Biochemist: The target is a DUF3892 domain-containing protein from Sphingobacteriaceae, possibly just one domain of it, and the binder is a nanobody.

Target sequence: MASYQVFCITKPNANSSHEHITHIGYHDDRTKVIIPVKAAIRRIDANPSEFYVQVEKEKVFVTVVRIDDRDPYIKTIPDSTKRDNLLSLEQC

Starting nanobody: DVQLVESGGGLVQPGGSLRLSCAASESNFSSFIMAWYRQGPGEQRELVAVIGPSGGSAYADSVKGRFTISRDNAKNMVYLLMSNLRPEDTAVYYCNRSTSSPWGQGTQVTVSS

Backbone model:
């Protein structure tokens, strides 16, 4: 299965946190594809390497955060470097 | 309160095998993406393997083909089967959710002749 690089996200405003990401964008071959975050979550649950963010030379997987009484949301897997790998992407 | 207890580490010769275990006390364990991390001497903690709720898994390039992550949702367990171990696999191994949460004590794996 191919892993897809996320190159953009959609959120209501520049200061929105991870919980407010509504869409992600990636390229499937040469085609730009934008999907709702709920669709991304279903795919990540099925395959935890489905999406990644490129950080320098490293691929960092996008994962799902589940907290009691809240809708799940996406975030990059914790690495030793940054909390914002996903939030720093450009707007779709 | 979530607690994760790693076990199964030890001293092993190069080429040997170990199976690490992670016991979770979380009642919703079956819905979480779980991961193994490691931290070698003087190194930063790094992802080793990750497993989704339905068993889909992924690995760091350095361990692909040698390590296998698995889970038993009925027992709230995650496992890491390590084969063909090398000295560079020496580290403290931690299991955790794929996101930030409190780290356990870890389990030491030492690969040395």
């Amino acid at each position: 299965m191919a892993s897809y690089q996320v190159f953009c996200i959609t959120k209501p405003n520049a200061n929105s946190s991870h919980e407010h990401i509504t869409h992600i964008g990636y390229h499937d071959d040469r085609t730009k594809v934008i999907i709702p975050v709920k669709a991304a979550i279903r795919r990540i649950d099925a395959n935890p390497s489905e999406f990644y963010v490129q950080v320098e030379k490293e691929k960092v997987f996008v994962t799902v955060v589940r907290i009691d009484d809240r809708d799940p949301y996406i975030k990059t897997i914790p690495d030793s470097t940054k909390r914002d790998n996903l939030l720093s992407l450009e707007q779709c | 309160d979530v607690q994760l207890v790693e076990s199964g580490g030890g001293l092993v010769q190069p080429g040997g095998s170990l199976r690490l275990s992670c016991a979770a006390s979380e009642s919703n364990f079956s819905s979480f993406i779980m991961a193994w991390y490691r931290q070698g001497p003087g190194e930063q903690r790094e992802l080793v393997a990750v497993i989704g709720p339905s068993g889909g898994s992924a690995y760091a390039d350095s361990v692909k083909g040698r390590f296998t992550i698995s889970r038993d949702n009925a027992k709230n367990m995650v496992y890491l089967l390590m084969s063909n171990l090398r000295p560079e696999d020496t580290a403290v191994y931690y299991c955790n959710r794929s996101t930030s949460s409190p780290w356990g004590q870890g389990t030491q794996v030492t690969v040395s002749s």

Numbering runs sequentially along each chain, not by an antibody scheme. Where is the site?

Structural biologist: It spans a helix end, strands and nearby loops. The nanobody's CDR1 meets target Val64 and Arg66, CDR2 meets Asp45, Pro48 and Phe61, and CDR3 meets Thr63, Val65 and Ile77. Its framework also reaches target Phe61, Ile77 and Ser80. All structures and binding outcomes here are computed, not measured.

Biochemist: What does F32W+S98L do?

Structural biologist: Predicted binding is weaker, and the nanobody finds no reliable placement. In the starting design, its Phe32 lies against target Arg66, while its Ser98 hydrogen-bonds to target Thr63. Both replacements are bulkier, and leucine lacks the hydroxyl, but either could be responsible.

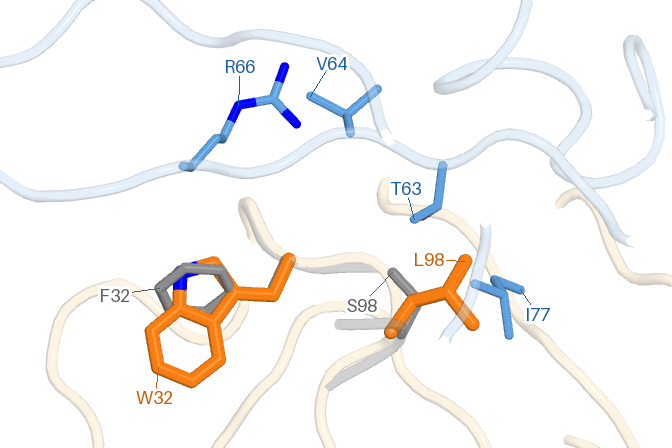
S98L and F32W overlaid on the earlier pose near target Thr63, Arg66 and Ile77, with old side chains gray, new ones orange and target residues blue. Each close-up shows one of several predicted models, with close polar atoms joined by dashes; the description keeps to bonds found in a majority of the models.

Biochemist: How about S31L+S54N?

Structural biologist: The modelled interface deteriorates sharply, leaving the binding position uncertain. Binder Ser31 in CDR1 hydrogen-bonds to target Arg66 through backbone, and Ser54 in CDR2 only grazes target Asp45 and Ala46. Those contacts don't explain so large a loss.

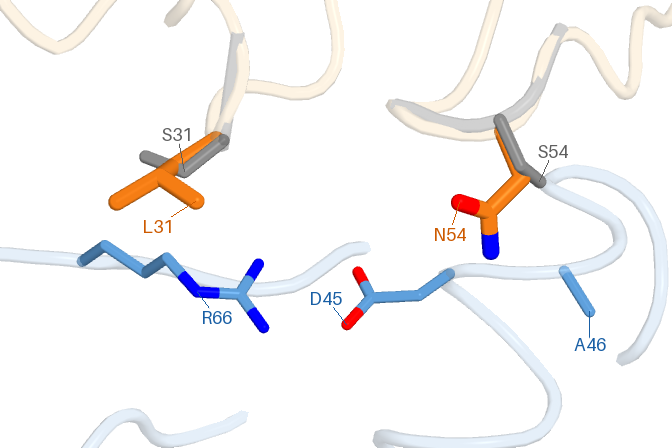
S31L and S54N overlaid on the earlier pose beside target Asp45, Ala46 and Arg66.

Biochemist: And F32Q+S98E+S100P?

Structural biologist: That is computed to be highly unfavorable, with no dependable docking. It removes the aromatic ring beside target Arg66, puts a charge where serine meets target Thr63 and Ile77, and may stiffen CDR3 with proline. Any of these could contribute.

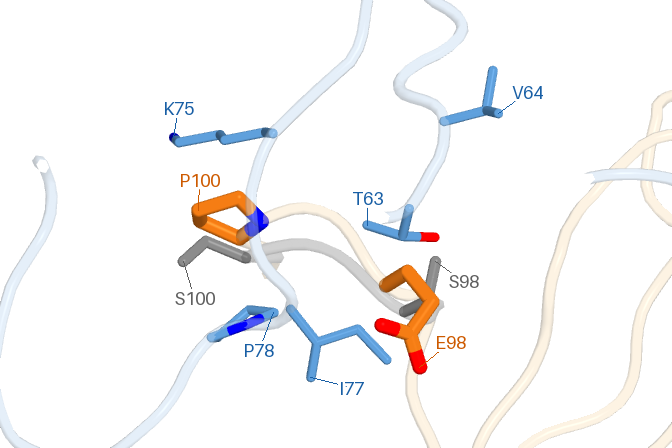
S98E and S100P overlaid on the earlier pose near target Thr63, Ile77 and Pro78.

Biochemist: What happens with S57D+T99K?

Structural biologist: Predicted binding is much weaker, and the complex is poorly defined. Binder Ser57 skims target Pro48, and Thr99 rests on target Val65. Charges may be costly beside these nonpolar partners.

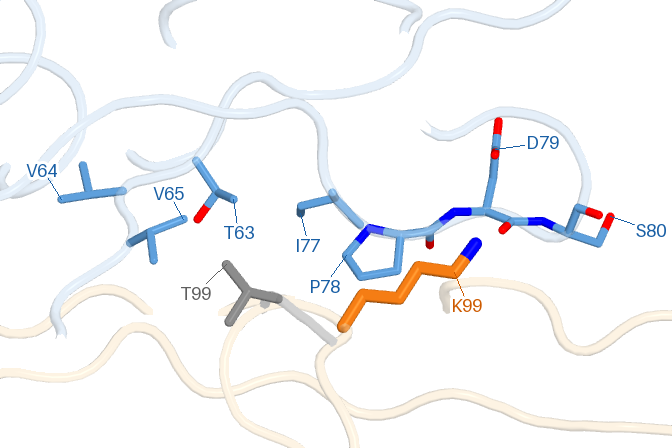
T99K overlaid on the earlier pose near target Thr63, Val65 and Pro78.

Biochemist: Take F32L+P53A+S57F+S98A.

Structural biologist: The modelled interface deteriorates. Binder Leu32 and Ala53 hardly reach target Arg66 and Asp45, where their predecessors fitted closely, and Phe57 adds no real contact. Binder Ala98 still lies against target Thr63 and Ile77 but cannot make serine's hydrogen bond. The losses probably add up, and the starting design remains the running best.

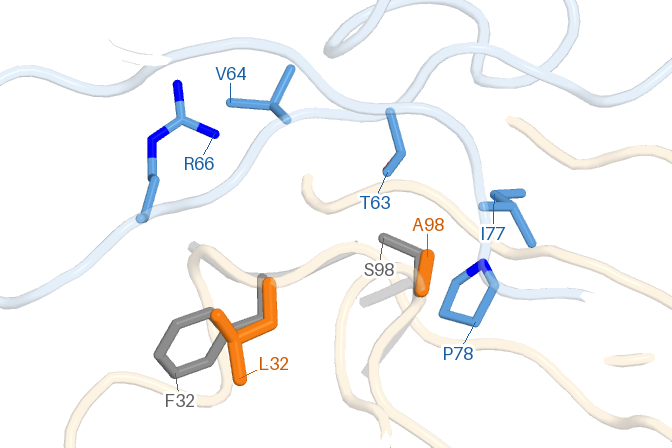
S98A and F32L with target Thr63, Arg66 and Ile77.

Biochemist: What about S31K+F32H?

Structural biologist: Predicted binding is stronger, making this the running best. Binder Lys31 keeps the backbone hydrogen bond to target Arg66, and His32 still rests against that arginine. Histidine preserves a flat ring while adding polarity, but the unchanged contacts leave the gain unexplained.

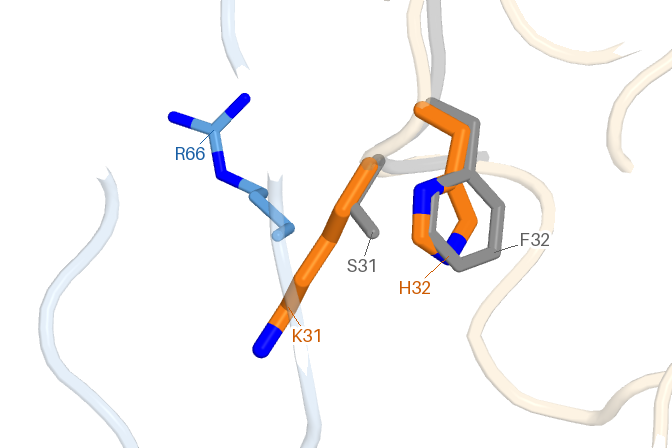
S31K and F32H beside target Arg66.

Biochemist: From there, T99A+S100G?

Structural biologist: The modelled interface improves, and both mutations carry forward. Binder Ala99 gives up threonine's close contact with target Val65, and Gly100 just brushes target Pro78. Meanwhile, binder Ile33 gains packing against target Ile44. Trimming CDR3 may let the nanobody settle differently.

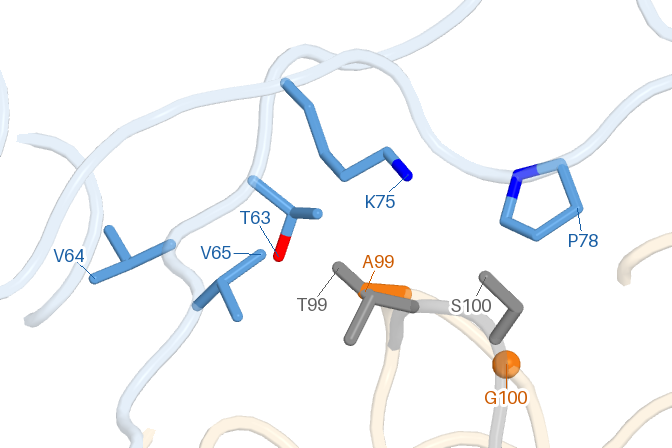
T99A and S100G near target Val65, Lys75 and Pro78.

Biochemist: How does V50M+P53T fare?

Structural biologist: Predicted binding is essentially unchanged, so the running best stands. Binder Met50 covers target Pro48 and Phe61 as valine does. Binder Thr53 trades proline's packing on target Asp45 for a hydrogen bond between backbones. However, binder Tyr37 and Ala58 lose their packing on target Ile77 and Phe61, perhaps cancelling any benefit.

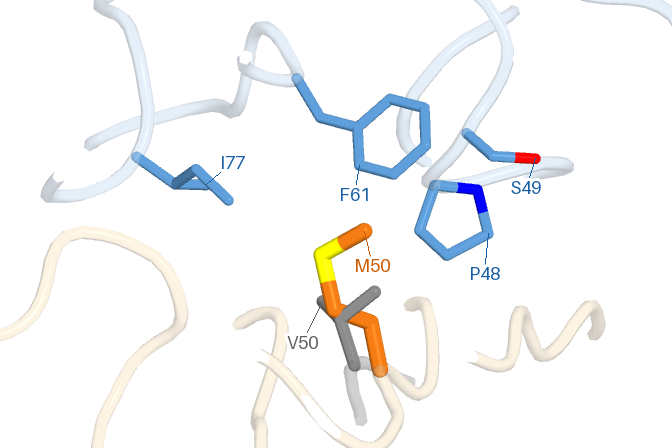
V50M with target Pro48, Phe61 and Ile77.

Biochemist: And V50T+I51F?

Structural biologist: This pair is computed to be unfavorable. The more polar Thr50 keeps target Pro48 but loses Phe61, while binder Phe51 remains peripheral. Binder Tyr37 also leaves target Ile77. New backbone hydrogen bonds from binder Ser54 and Gly56 to target Asp45 and Ala46 apparently don't compensate.

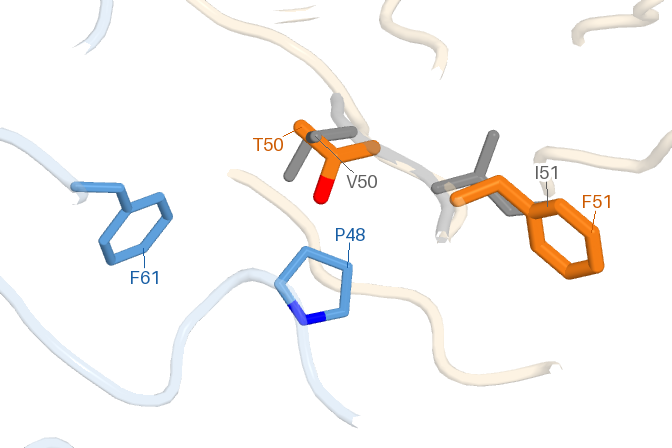
V50T and I51F near target Pro48 and Phe61.

Biochemist: What comes of N28E+H32K+G52S?

Structural biologist: Predicted binding is far weaker, with no trustworthy arrangement. Binder Asn28 hydrogen-bonds to target Asp68, which glutamate could repel, and Lys32 would bring positive charge toward target Arg66. Binder Gly52 sits near target Asp45 and Pro48, where even serine may be cramped.

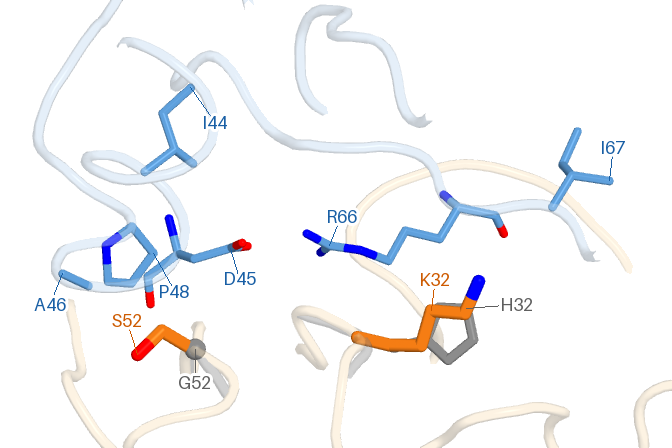
G52S and H32K overlaid on the earlier pose near target Asp45, Pro48 and Arg66.

Biochemist: Consider K31T+I33P.

Structural biologist: The modelled interface deteriorates badly, and the placement becomes unreliable. Binder Ile33 supplies hydrophobic contact with target Ile44 and Val64. Proline would shorten that reach and might distort CDR1, including the backbone bond from position 31 to target Arg66. Threonine's share is unknown.

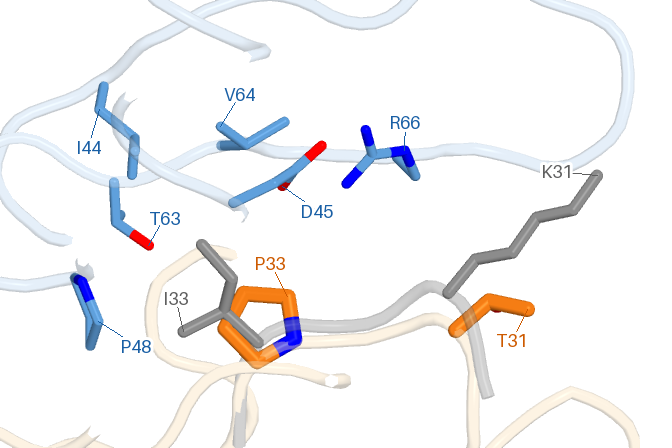
I33P and K31T with target Ile44, Val64 and Arg66.

Biochemist: What about N28H+V50I+A58G+S98I?

Structural biologist: Predicted binding is weaker. Binder His28 loses the hydrogen bond to target Asp68, and Gly58 has no methyl group to lay on target Phe61. Binder Ile50 and Ile98 preserve their packing, but Ile98 cannot hydrogen-bond to target Thr63. Although binder Ala99 gains target Val65, Ile33 loses target Ile44, so the damage may be spread out.

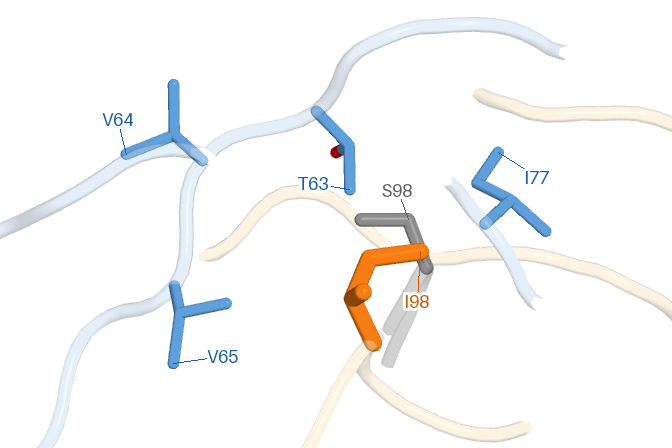
S98I among target Thr63, Val65 and Ile77.

Biochemist: And P53L+S54T+G56I+S98A?

Structural biologist: The set is computed to be favorable and becomes the running best. Binder Leu53 keeps packing on target Asp45 and adds a hydrogen bond between backbones, while Ile56 now covers target Ala46, Asn47 and Pro48. Binder Thr54 only skims target Ala46. Binder Ile33 and Trp103 gain target Asp45 and Pro78, respectively. Against that, binder Ala98 loses the hydrogen bond to target Thr63, and both it and Tyr37 lose packing on target Ile77. The broader CDR2 contact plausibly outweighs these losses.

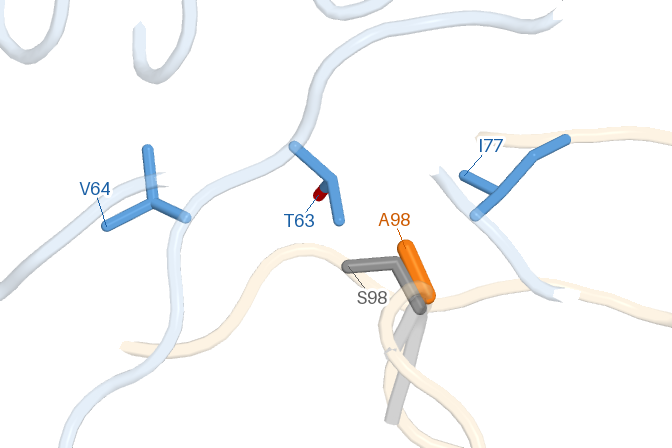
S98A near target Thr63, Val64 and Ile77.

Biochemist: What does V50A+I56F+A99Q do?

Structural biologist: The modelled interface improves, giving a new running best. Binder Gln99 reaches beyond alanine's light touch to lie on target Val65 and hydrogen-bond to the backbone of target Arg66, with a further backbone hydrogen bond to target Lys75. Its neutral amide may suit this spot better than lysine's charge. Binder Phe56 exchanges target Pro48 for Met1 while retaining Ala46 and Asn47, and the smaller Ala50 keeps only target Pro48.

The framework contacts change too: binder Tyr37 regains target Ile77, Arg45 bonds backbone to backbone with target Ser80, and Glu46 meets target Thr81. Binder Leu47, Ala98 and Trp103 lose packing on target Phe61, Thr63 and Pro78, respectively. No single mutation can take the credit.

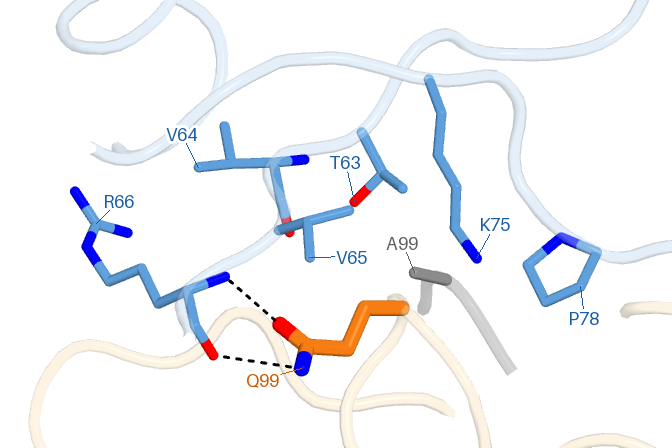
A99Q with target Val65, Arg66 and Lys75.

Biochemist: How about I33N+G52F+L53W?

Structural biologist: Predicted binding is much weaker, without a credible docked position. Binder Ile33 now nestles among target Ile44, Asp45, Pro48 and Val64, a largely nonpolar patch that probably suits asparagine poorly. Large rings at binder positions 52 and 53 could also crowd target Asp45.

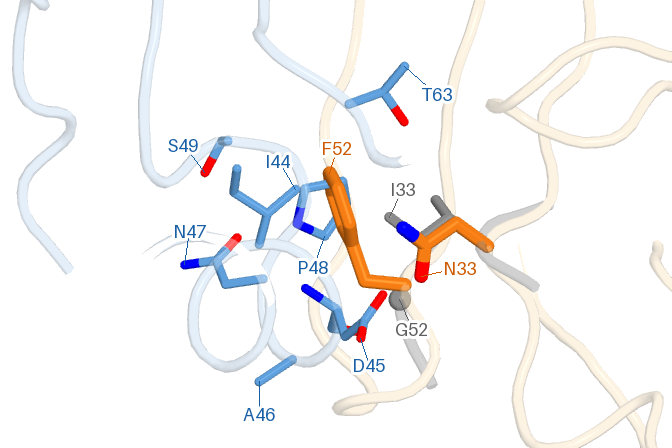
I33N and G52F overlaid on the earlier pose near target Ile44, Asp45 and Pro48.

Biochemist: And I51V+G52R?

Structural biologist: That is computed to be very unfavorable, and the complex is again ill-defined. Binder Ile51 scarcely meets target Pro48, and valine is a modest change. Arginine is the likelier culprit, since Gly52 lies near target Asp45, Ala46 and Pro48, possibly with no room for a side chain.

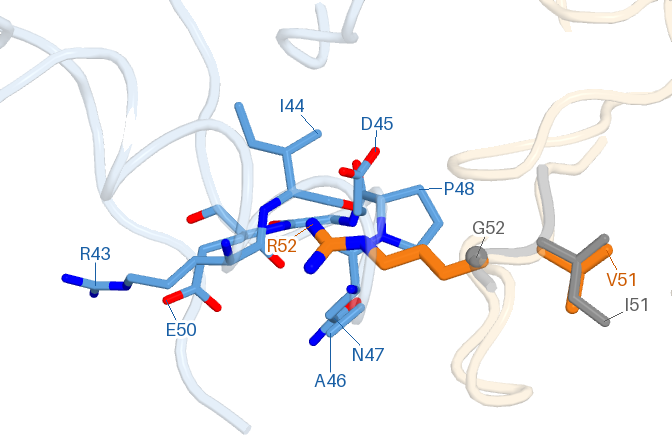
G52R and I51V overlaid on the earlier pose near target Asp45, Ala46 and Pro48.

Biochemist: What happens with I33L+I51Q+A98L+G100L?

Structural biologist: The modelled interface deteriorates severely, with no convincing placement. Leucine changes the shape that binder Ile33 presents to target Ile44 and Val64, and Gln51 might unsettle CDR2. Binder Ala98 and Gly100 only brush the target around Pro78, so two leucines could overfill that space. The causes can't be separated.

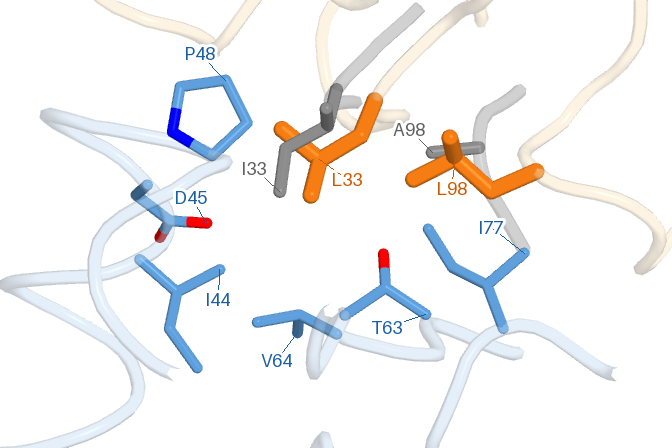
I33L and A98L near target Ile44, Thr63, Val64 and Ile77.

Biochemist: And I33V+A98D?

Structural biologist: Predicted binding is far weaker. Binder Asp98, unlike alanine, makes a salt bridge and a backbone hydrogen bond with target Arg66, and Thr54 gains target Ala46. But the shorter Val33 keeps only target Asp45, losing Ile44, Pro48 and Val64. Binder Lys31 and Arg45 lose their backbone bonds to target Arg66 and Ser80, and Tyr37 leaves target Pro78. An attractive charge pair apparently cannot offset so much disruption.

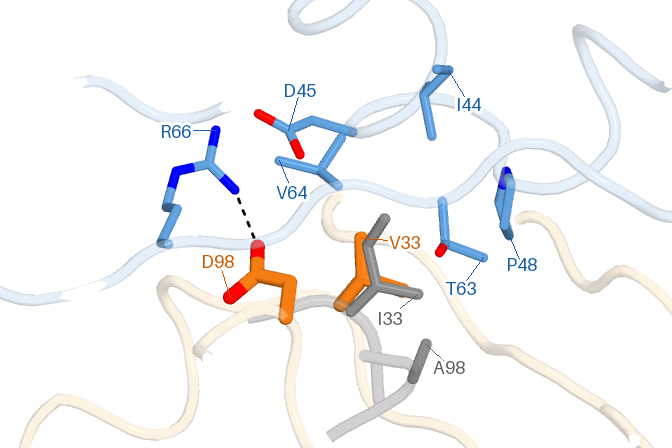
I33V and A98D with target Ile44, Pro48, Val64 and Arg66.

Biochemist: Which design is best overall?

Structural biologist: The one carrying S31K+F32H+V50A+P53L+S54T+G56F+S98A+T99Q+S100G. Its predicted binding is far stronger than the starting design's, and its interface is modelled with confidence.

Final nanobody: DVQLVESGGGLVQPGGSLRLSCAASESNFSKHIMAWYRQGPGEQRELVAAIGLTGFSAYADSVKGRFTISRDNAKNMVYLLMSNLRPEDTAVYYCNRAQGSPWGQGTQVTVSS

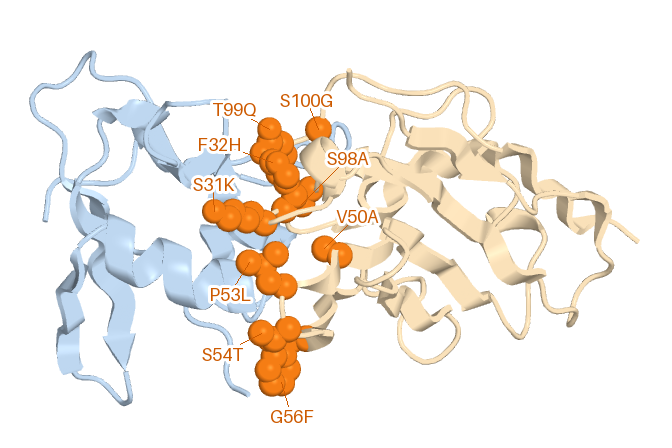
The whole final complex, with the target pale blue, the binder pale orange and side chains that differ from the start as orange spheres.

Biochemist: So what does this target want from a binder?

Structural biologist: The predictions favor isoleucine at binder position 33, filling the patch around target Ile44, Pro48 and Val64. In CDR2, they favor glycine at 52, leucine at 53 against target Asp45, and a large hydrophobic side chain at 56 over target Ala46 and Asn47. Alanines at 50 and 58 suffice beside target Pro48. In CDR3, they favor small residues at 98 and 100 flanking Gln99, which lies on target Val65 and bonds to the backbone of target Arg66. Binder Lys31 holds that arginine through a backbone hydrogen bond, while framework Tyr37 and residues 44 to 47 hold the target loop from Ile77 to Thr81.

They disfavor replacing binder Ile33 or Gly52, putting bulk or negative charge at 98, and placing lysine at 32 or 99. Every mutation came with others, so these preferences are inferences, best supported at 33 and 52, where every variant with a replacement has far weaker predicted binding.